# Refining a nanobody against a hemerythrin-like protein

The target is a Campylobacterota protein with a hemerythrin-like metal-binding domain, and the sequence shown may be only that domain.

Target: MEFYMIELNTIPLVPIDSMNETHLEEVEIINTLLTQLQAKADFVVISKTFEELLEHMQEHFATEEKMMQDAHYPSFRMHKADHDKVLNETRYAEMEWRNRKEIDALKAYFEEEILTWLDQHIKAMDTPMADFLGTKHARYGL

Starting nanobody: QVQLQESGGGLVQAGGSLRLSCAASGSISSPNIVGWYRQAPGKQREFVAISNGLQAVYAGSVKGRFTISRDNAKNTVYLQMNSLEPEDTAVYYCNVYLGTTKYWGQGTQVTVSA

Co-folded model of the target and the binder:
Amino acid sequence: MEFYMIELNTIPLVPIDSMNETHLEEVEIINTLLTQLQAKADFVVISKTFEELLEHMQEHFATEEKMMQDAHYPSFRMHKADHDKVLNETRYAEMEWRNRKEIDALKAYFEEEILTWLDQHIKAMDTPMADFLGTKHARYGL
Amino acid sequence: QVQLQESGGGLVQAGGSLRLSCAASGSISSPNIVGWYRQAPGKQREFVAISNGLQAVYAGSVKGRFTISRDNAKNTVYLQMNSLEPEDTAVYYCNVYLGTTKYWGQGTQVTVSA
């Protein structure tokens, strides 16, 4: 199957460079995980990469949330709610992975749920956030 | 391994234009993400523009005045800078992503006189 990996140049860009860097790093971890699942790598190898992804997601969302709070971003609560939802869903998927060790189910979860969420979240939530912060950043001279 | 070299900098009057080029040695795949950054004296390096080939995004301070582009056949990235202001004075750096690894150029000086 030639459709299970994300091409990096298809990830939407935003006008804040550190957000783009974080998104690219996260997609690289997802692609590593998908490659391991396709190759039917050992449970320990897949589980380690999944843990790295969860740690990266937590830091990614915490960083964006702090940026929004510091800037008094009006839609902070709605943006954070989307972060919390996907993080809880991903933690549940990790628990299911540890309990069931079903490679095809985990691969489908990432291909069907996470990739769709990421594209929509960047376009719908990160882009307006980055536009707002870019205006605040220029005014404050940071 | 990629080496990048900028050119096209120099001294220009306010309101003028310059086009910077960034030539890559070695192979750069067509879908690479490319960017321009700048560093003014006594300041941190700051983002100017980035492109994935499908879209281009700009810092607010240069939006509408600067345009990033590329010629994949020549392995070259460009920055067209119009309506230059003294505040645009800086060393300009290009970069290219291969995966998530950034490769940086050596920089080219742009000086905009009043």

The site lies near the target's N-terminus. The nanobody's CDR2 follows the stretch from N9 to P15, CDR1 reaches N9 and L24, and CDR3 meets a helical surface bearing D17, E21, L24 and E28. Residues are numbered sequentially along each chain, without an antibody numbering scheme.

However plausible they look, all structures and binding effects here are computed, not measured. Each mutant is built on the current lead, the best design so far, and compared with it. Every replacement is in the nanobody.

## The loops around target L13

We begin with I33Y and Q55F. In CDR1, I33 rests against target L24, while Q55 in CDR2 touches target L13 and hydrogen-bonds to its backbone. It seems that this pair, placed in the current lead, is very unfavorable to predicted binding. No reliable pose emerges. Phenylalanine cannot make glutamine's side-chain hydrogen bond, and tyrosine may crowd position 33, so either could be responsible.

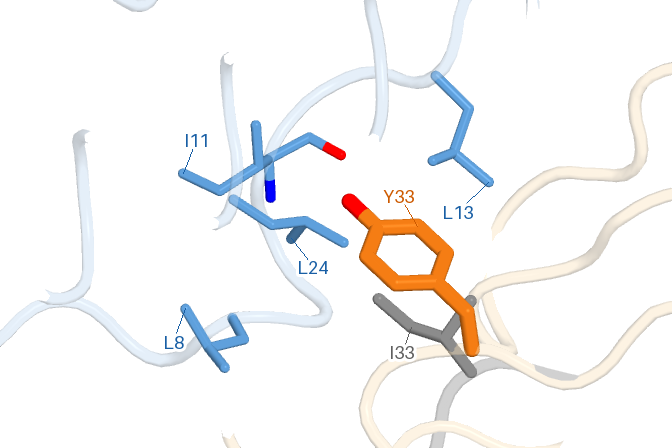
I33Y overlaid on the earlier pose near target L8, I11, L13 and L24, with the old side chain gray, the new one orange and target residues blue. Each close-up shows one of several predicted models, with close polar atoms joined by dashes; a bond that most other predictions lack is treated as absent in the text.

Next come I50K and N52S in CDR2. I50 lies against target L13, and N52 hydrogen-bonds to the backbone of target N9 and I11. With the current lead as the baseline, the pair sharply lowers predicted affinity. The mutant cannot be placed with confidence. Lysine brings charge to a hydrophobic contact, and serine is probably too short to reproduce asparagine's bonds.

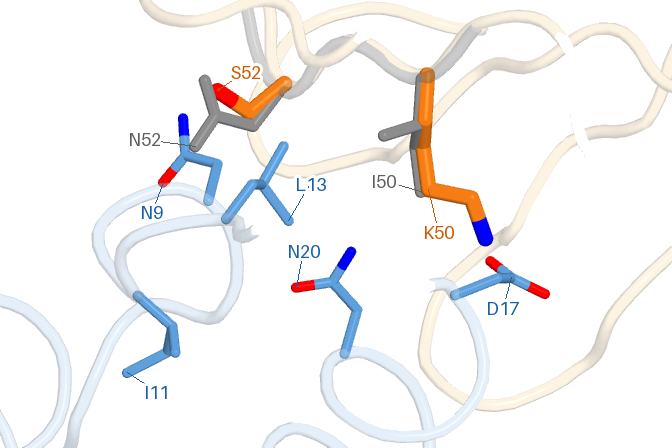
N52S and I50K overlaid on the earlier pose near target N9, I11 and L13.

L54Y and Q55P change the residues touching target T10 and L13, respectively. In simulations of the complex, this mutant is predicted to bind far less favorably than the current lead. Its position on the target is uncertain. Proline removes the amide side chain of Q55 and restricts the loop's backbone, a plausible cause, although the tyrosine may contribute.

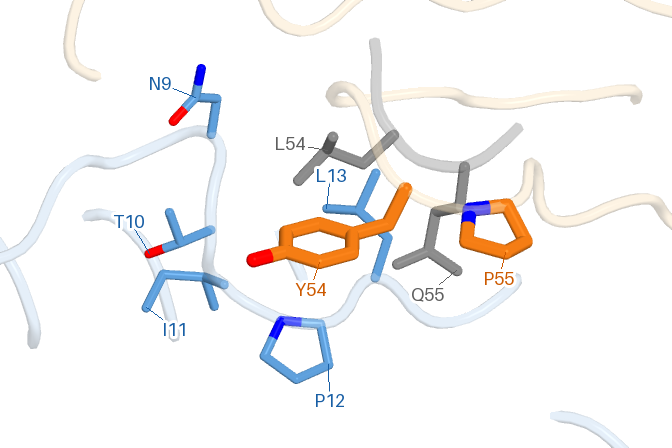
L54Y and Q55P beside target N9 through L13.

Another mutant combines I50F with Y97H and G99L in CDR3. I50 contacts target L13, Y97 contacts target L24, and G99 only grazes target L8 and E28. Together, these replacements appear very unfavorable to predicted binding. With no dependable pose, we cannot tell whether added bulk at 50, a smaller ring at 97 or lost flexibility at 99 matters most.

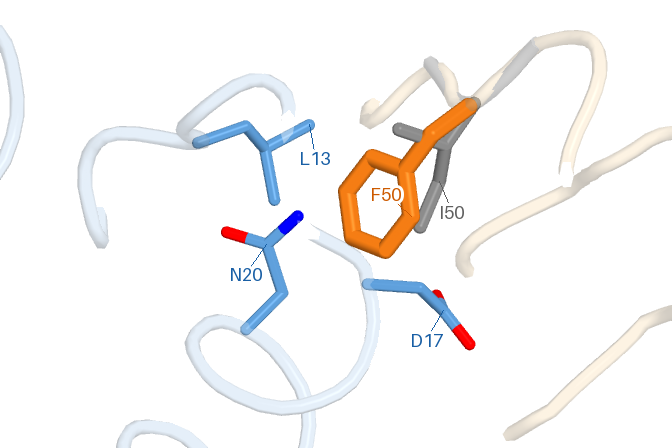
I50F overlaid on the earlier pose near target L13, D17 and N20.

## CDR2 and the target's L13–P15 loop

Consider L54Q, A56T and V57I. L54 touches target T10, A56 has no lasting contact, and V57 sits against target L13 and P15. Relative to the current lead, the trio raises predicted affinity, and this mutant becomes the lead.

I57 now also reaches target V14, while Q54 only brushes target N9 and T10, and T56 stays clear. The pose shifts: nanobody N32 meets target L8, while P31 and K102 lose their packing against target N9 and E21. Isoleucine's extra carbon plausibly covers the hydrophobic loop better, but its effect is not isolated.

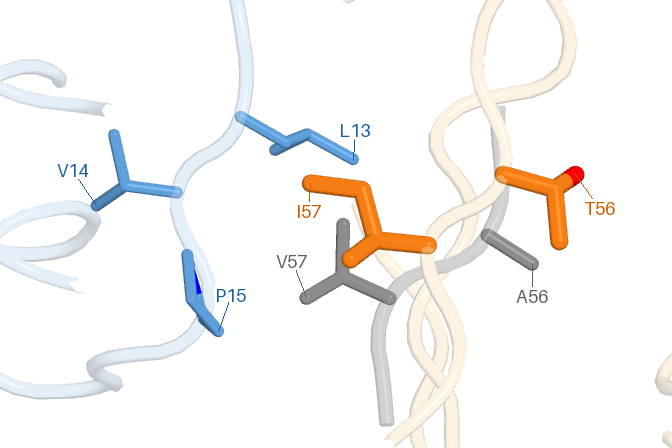
V57I and A56T with target L13, V14 and P15.

I50Y and S51G alter one residue that leans on target L13 and another that scarcely reaches it. The modelled mutant binds less favorably than the current lead. Y50 leaves target L13 for V14, P15 and D17, hydrogen-bonding to the D17 backbone. These new contacts may not repay the lost aliphatic fit, and glycine may loosen the strand.

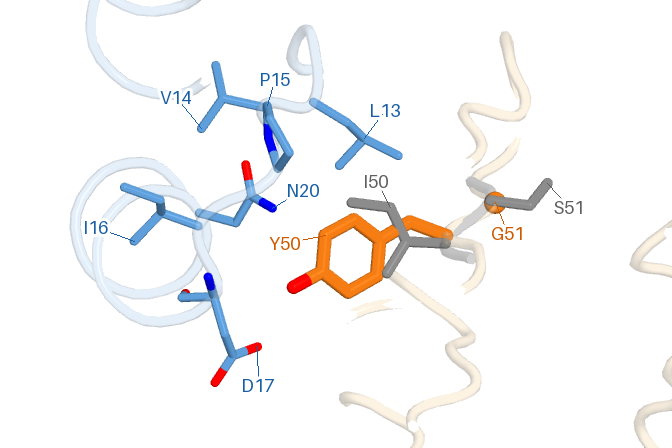
I50Y and S51G beside target L13 through D17 and N20.

Now take N32M, S51W and I57F. N32 contacts target L8, S51 skims target L13, and I57 covers target L13 through P15. This combination looks very unfavorable to predicted binding. F57 retains the same partners, but the pose shifts and M32 leaves target L8. Nanobody N52 loses its bond to target N9, and F47 loses target P15. The larger side chains may push the binder out of register, despite new CDR1 contacts at P31 and I33.

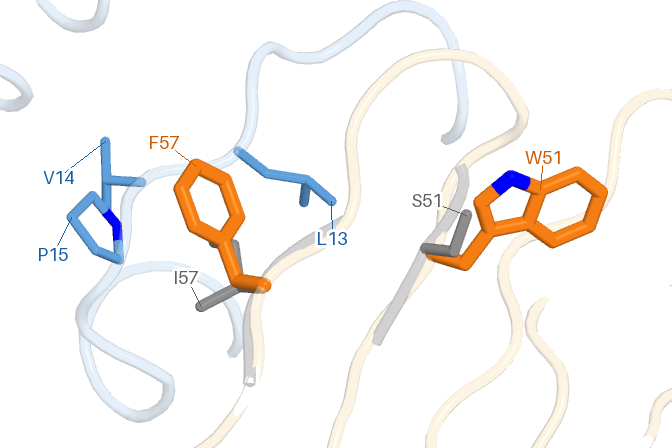
I57F and S51W near target L13, V14 and P15, with the old binder laid onto the new pose.

Q54E, T56E and I57V follow. Q54 lightly touches target N9 and T10, T56 has no steady partner, and I57 spans target L13 through P15. Against the current lead, these replacements lower predicted affinity. V57 keeps those partners, neither glutamate finds one, and nanobody N32 loses target L8. Added negative charge may suit this acidic target poorly, and valine offers less hydrophobic surface.

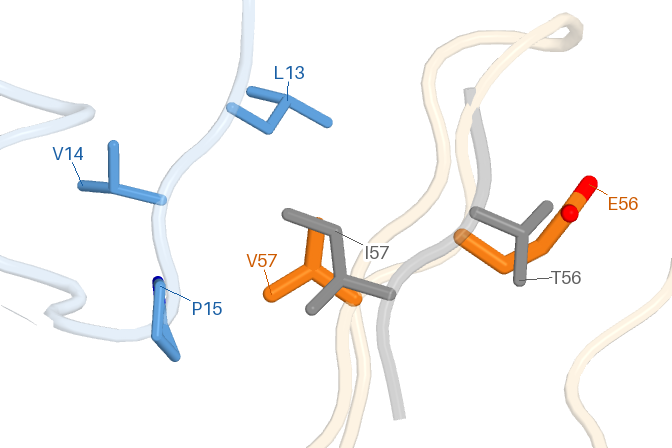
I57V and T56E with target L13, V14 and P15.

I50V and S51R revisit the pair beside target L13, which I50 contacts firmly and S51 only marginally. In simulations, this mutant is predicted to bind more favorably than the current lead, and it takes the lead's place. V50 still meets target L13, and R51 hardly touches it. Elsewhere, nanobody G53 gains a backbone-to-backbone hydrogen bond with target N9, N32 meets N9, and Q54 meets target T10. The smaller valine may let CDR2 settle closer, though arginine could act indirectly.

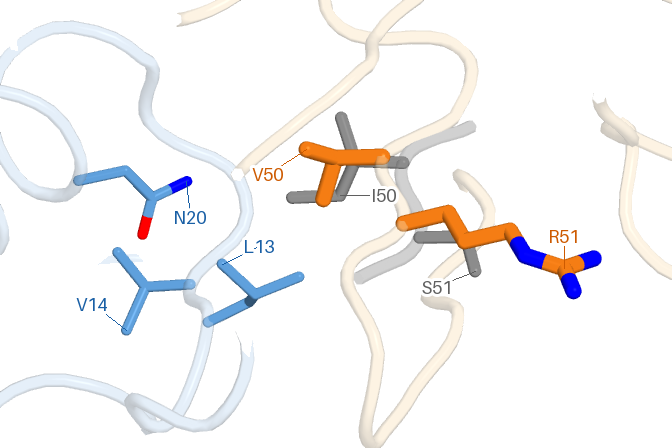
I50V and S51R near target L13, V14 and N20.

## CDR1 and CDR2 around target L8 and N9

We turn to I33V and N52W. In the lead, I33 bridges target L13 and L24, and N52 bonds to the backbone of target N9 and I11. It seems that the pair is highly unfavorable to predicted binding. No trustworthy pose is found. Tryptophan is probably too large for asparagine's niche, while valine may fall short of bridging the leucines.

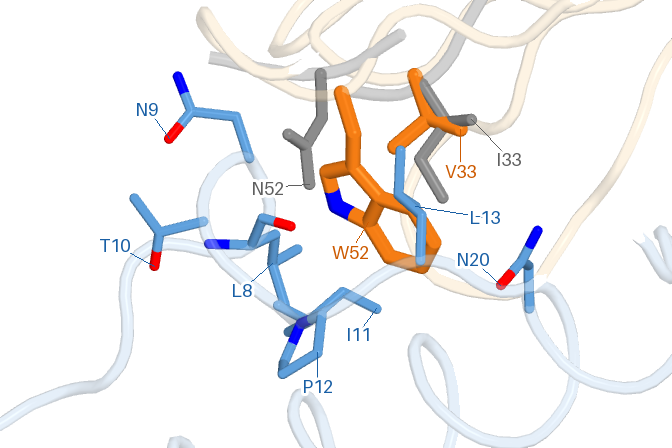
N52W and I33V overlaid on the earlier pose near target L8 through L13 and N20.

N32V and V50I change the residue against target L8 and N9 and the one against target L13. With the current lead as the baseline, predicted affinity stays about level, so the lead is kept. V32 adds target L24 to its partners, and I50 stays on L13. Both replacements may be harmless, or a gain from one may cancel a loss from the other.

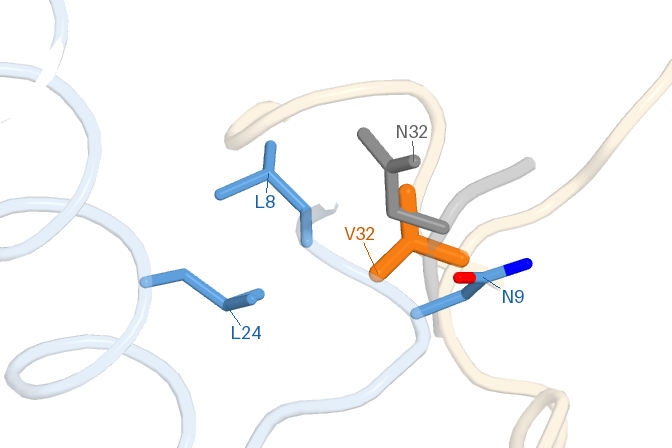
N32V with target L8, N9 and L24.

The next mutant carries P31V, N32D and I57V. P31 now has no steady contact, N32 touches target L8 and N9, and I57 touches target L13 and V14. In the modelled complex, the mutant binds less favorably than the current lead. D32 keeps the same partners, V57 trades target V14 for P15, and a hydrogen bond to target D17 passes from nanobody N95 to Y37. Charge beside a leucine may be costly, as may the shorter side chain at 57.

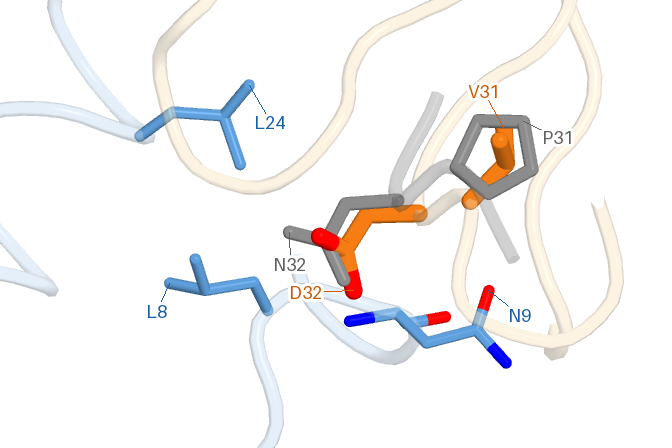
N32D and P31V near target L8, N9 and L24.

N32R, V50D and N52D introduce charges at the contacts with target L8, L13 and the N9–I11 backbone, respectively. Placed in the current lead, they appear very unfavorable to predicted binding. The complex has no convincing pose. Burying charge against leucines is generally expensive, and aspartate, though shaped like asparagine, cannot donate hydrogen bonds to backbone carbonyls.

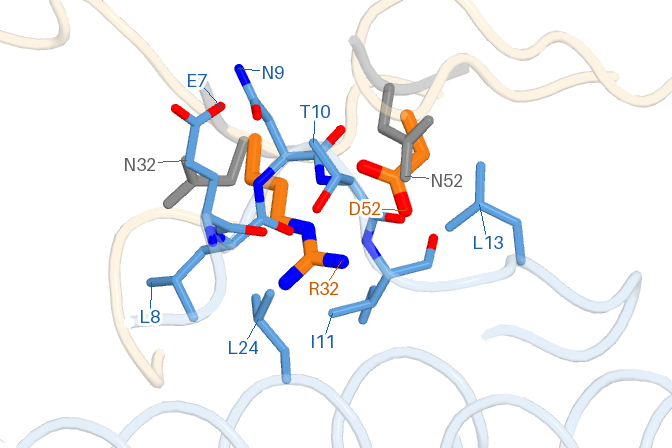
N52D and N32R overlaid on the earlier pose near target L8, N9, I11, L13 and L24.

I33F and G53H replace the bridge between target L13 and L24 and the glycine whose backbone bonds to target N9. Compared with the current lead, predicted affinity falls steeply. The nanobody adopts a different pose, with F33 against target L24, E25 and E28, and H53 out of contact. The original arrangement may lack room for one or both rings.

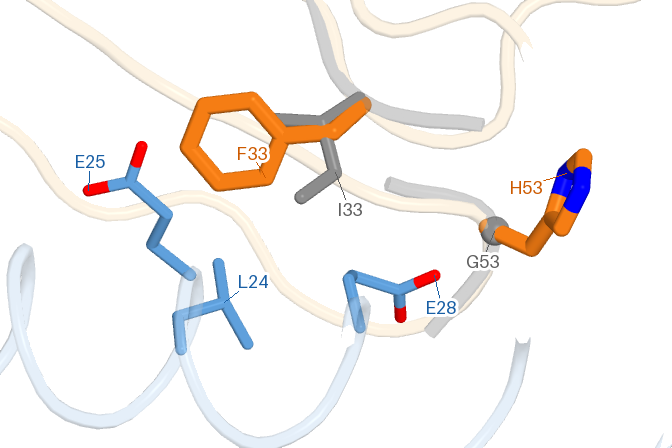
I33F and G53H near target L24, E25 and E28, with the old binder laid onto the new pose.

## Across the site, from target N9 to E28

N52Y, Y97N and T100K span CDR2 and CDR3. N52 holds the target's N9–I11 backbone, Y97 bonds to target D17 and lies against E21 and L24, and T100 touches target L24, E25 and E28. In simulations, the mutant is expected to bind far less favorably than the current lead. No pose is well supported. Lysine might suit the nearby glutamates, but any benefit is probably swamped by losing the amide at 52 and the ring at 97.

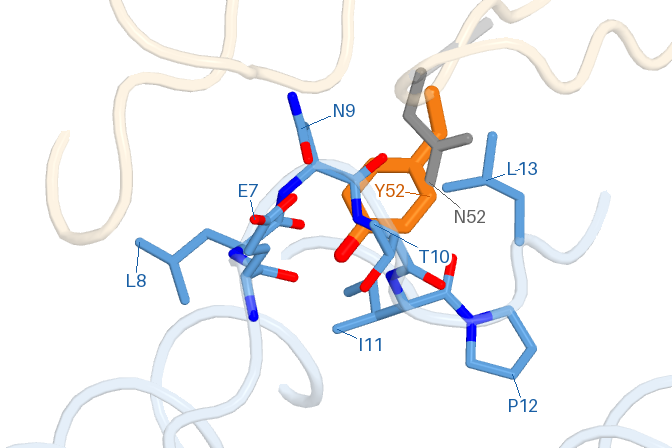
N52Y overlaid on the earlier pose near target E7 through L13.

N52L and G53I change neighbors that both hydrogen-bond to the backbone of target N9. The pair seems strongly unfavorable to predicted binding. The nanobody cannot be positioned reliably. Leucine approximates asparagine's size without its polar groups, and branched isoleucine may disfavor a turn that glycine allows.

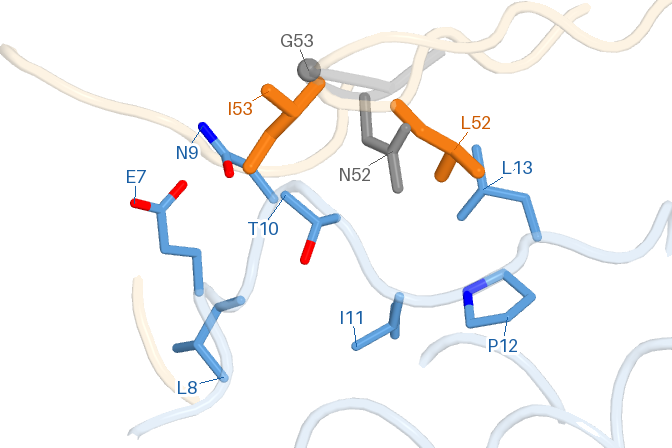
N52L and G53I overlaid on the earlier pose near target E7 through L13.

Now consider I33V, G53S and K102R. I33 contacts target L13 and L24, G53 bonds to target N9, and K102 forms salt bridges with target D17 and E21. Relative to the current lead, these modest replacements greatly lower predicted affinity. In a different pose, V33 touches target L24 and E28, S53 has no steady contact, and R102 pairs with target E25. As with G53H, losing glycine may disturb the turn, but both mutants also change I33.

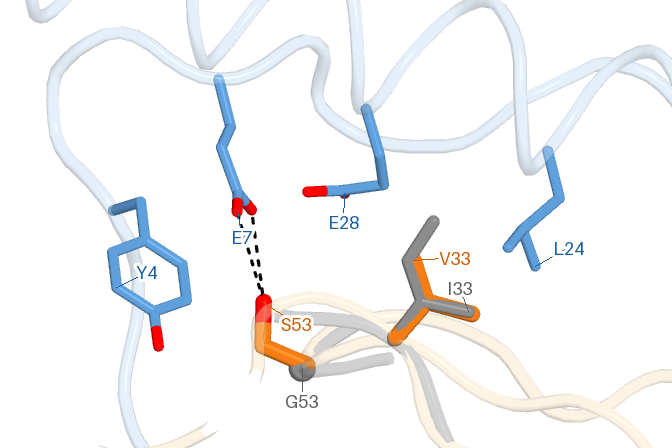
I33V and G53S near target L24 and E28, with the old binder laid onto the new pose.

N32V returns, this time with R51S. N32 sits against target L8 and N9, while R51 makes only glancing contact with target L13. The mutant is predicted to bind more favorably than the current lead and replaces it. V32 and S51 keep the same partners, while the G53 bond to target N9 and the Q54 contact with target T10 disappear, so the contacts do not explain the gain. Valine may suit target L8 better than asparagine does, but its earlier pairing with V50I was neutral, so it cannot take sole credit.

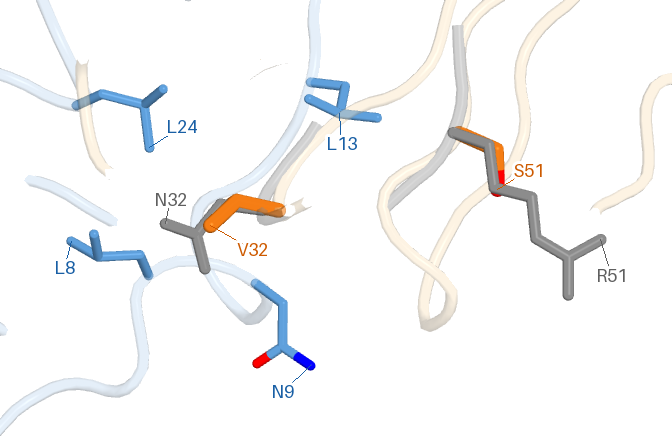
N32V and R51S with target L8, N9, L13 and L24.

## What this target wants from a binder

That last mutant is the best design overall, with far better predicted binding than the start. It carries N32V, I50V, L54Q, A56T and V57I, with position 51 back to serine.

Final nanobody: QVQLQESGGGLVQAGGSLRLSCAASGSISSPVIVGWYRQAPGKQREFVAVSNGQQTIYAGSVKGRFTISRDNAKNTVYLQMNSLEPEDTAVYYCNVYLGTTKYWGQGTQVTVSA

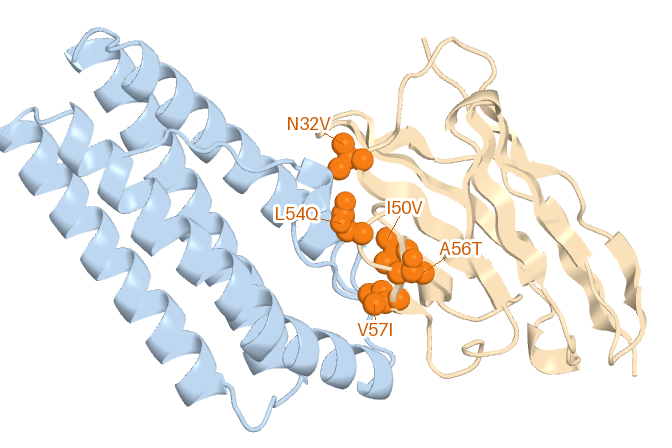
The final complex, with the target pale blue, the nanobody pale orange and side chains that differ from the start as orange spheres.

The predictions favor compact aliphatic side chains on the target's hydrophobic patches: V32 against L8, I33 between L13 and L24, V50 against L13, and I57 over L13 and V14. They also favor keeping nanobody N52 and Q55, whose amides can hydrogen-bond to the target backbone, and glycine at 53. Every mutant that changes position 33, 52, 53 or 55 fares far worse in the models, though none changes it alone.

On the acidic helix, the favored design bonds to target D17 through N95 and Y97, pairs K102 with target D17 and E21, and lays Y97 and T100 against target L24. Framework residues complete the interface, with Y37 on target D17, F47 on P15, and Q44 and R45 on R139 and L142.

The predictions argue against aromatic rings at 33, 50, 52 and 57, charges at 32, 50 and 52, and added acidic residues in CDR2. They favor small adjustments in hydrophobic fit around a preserved set of polar anchors.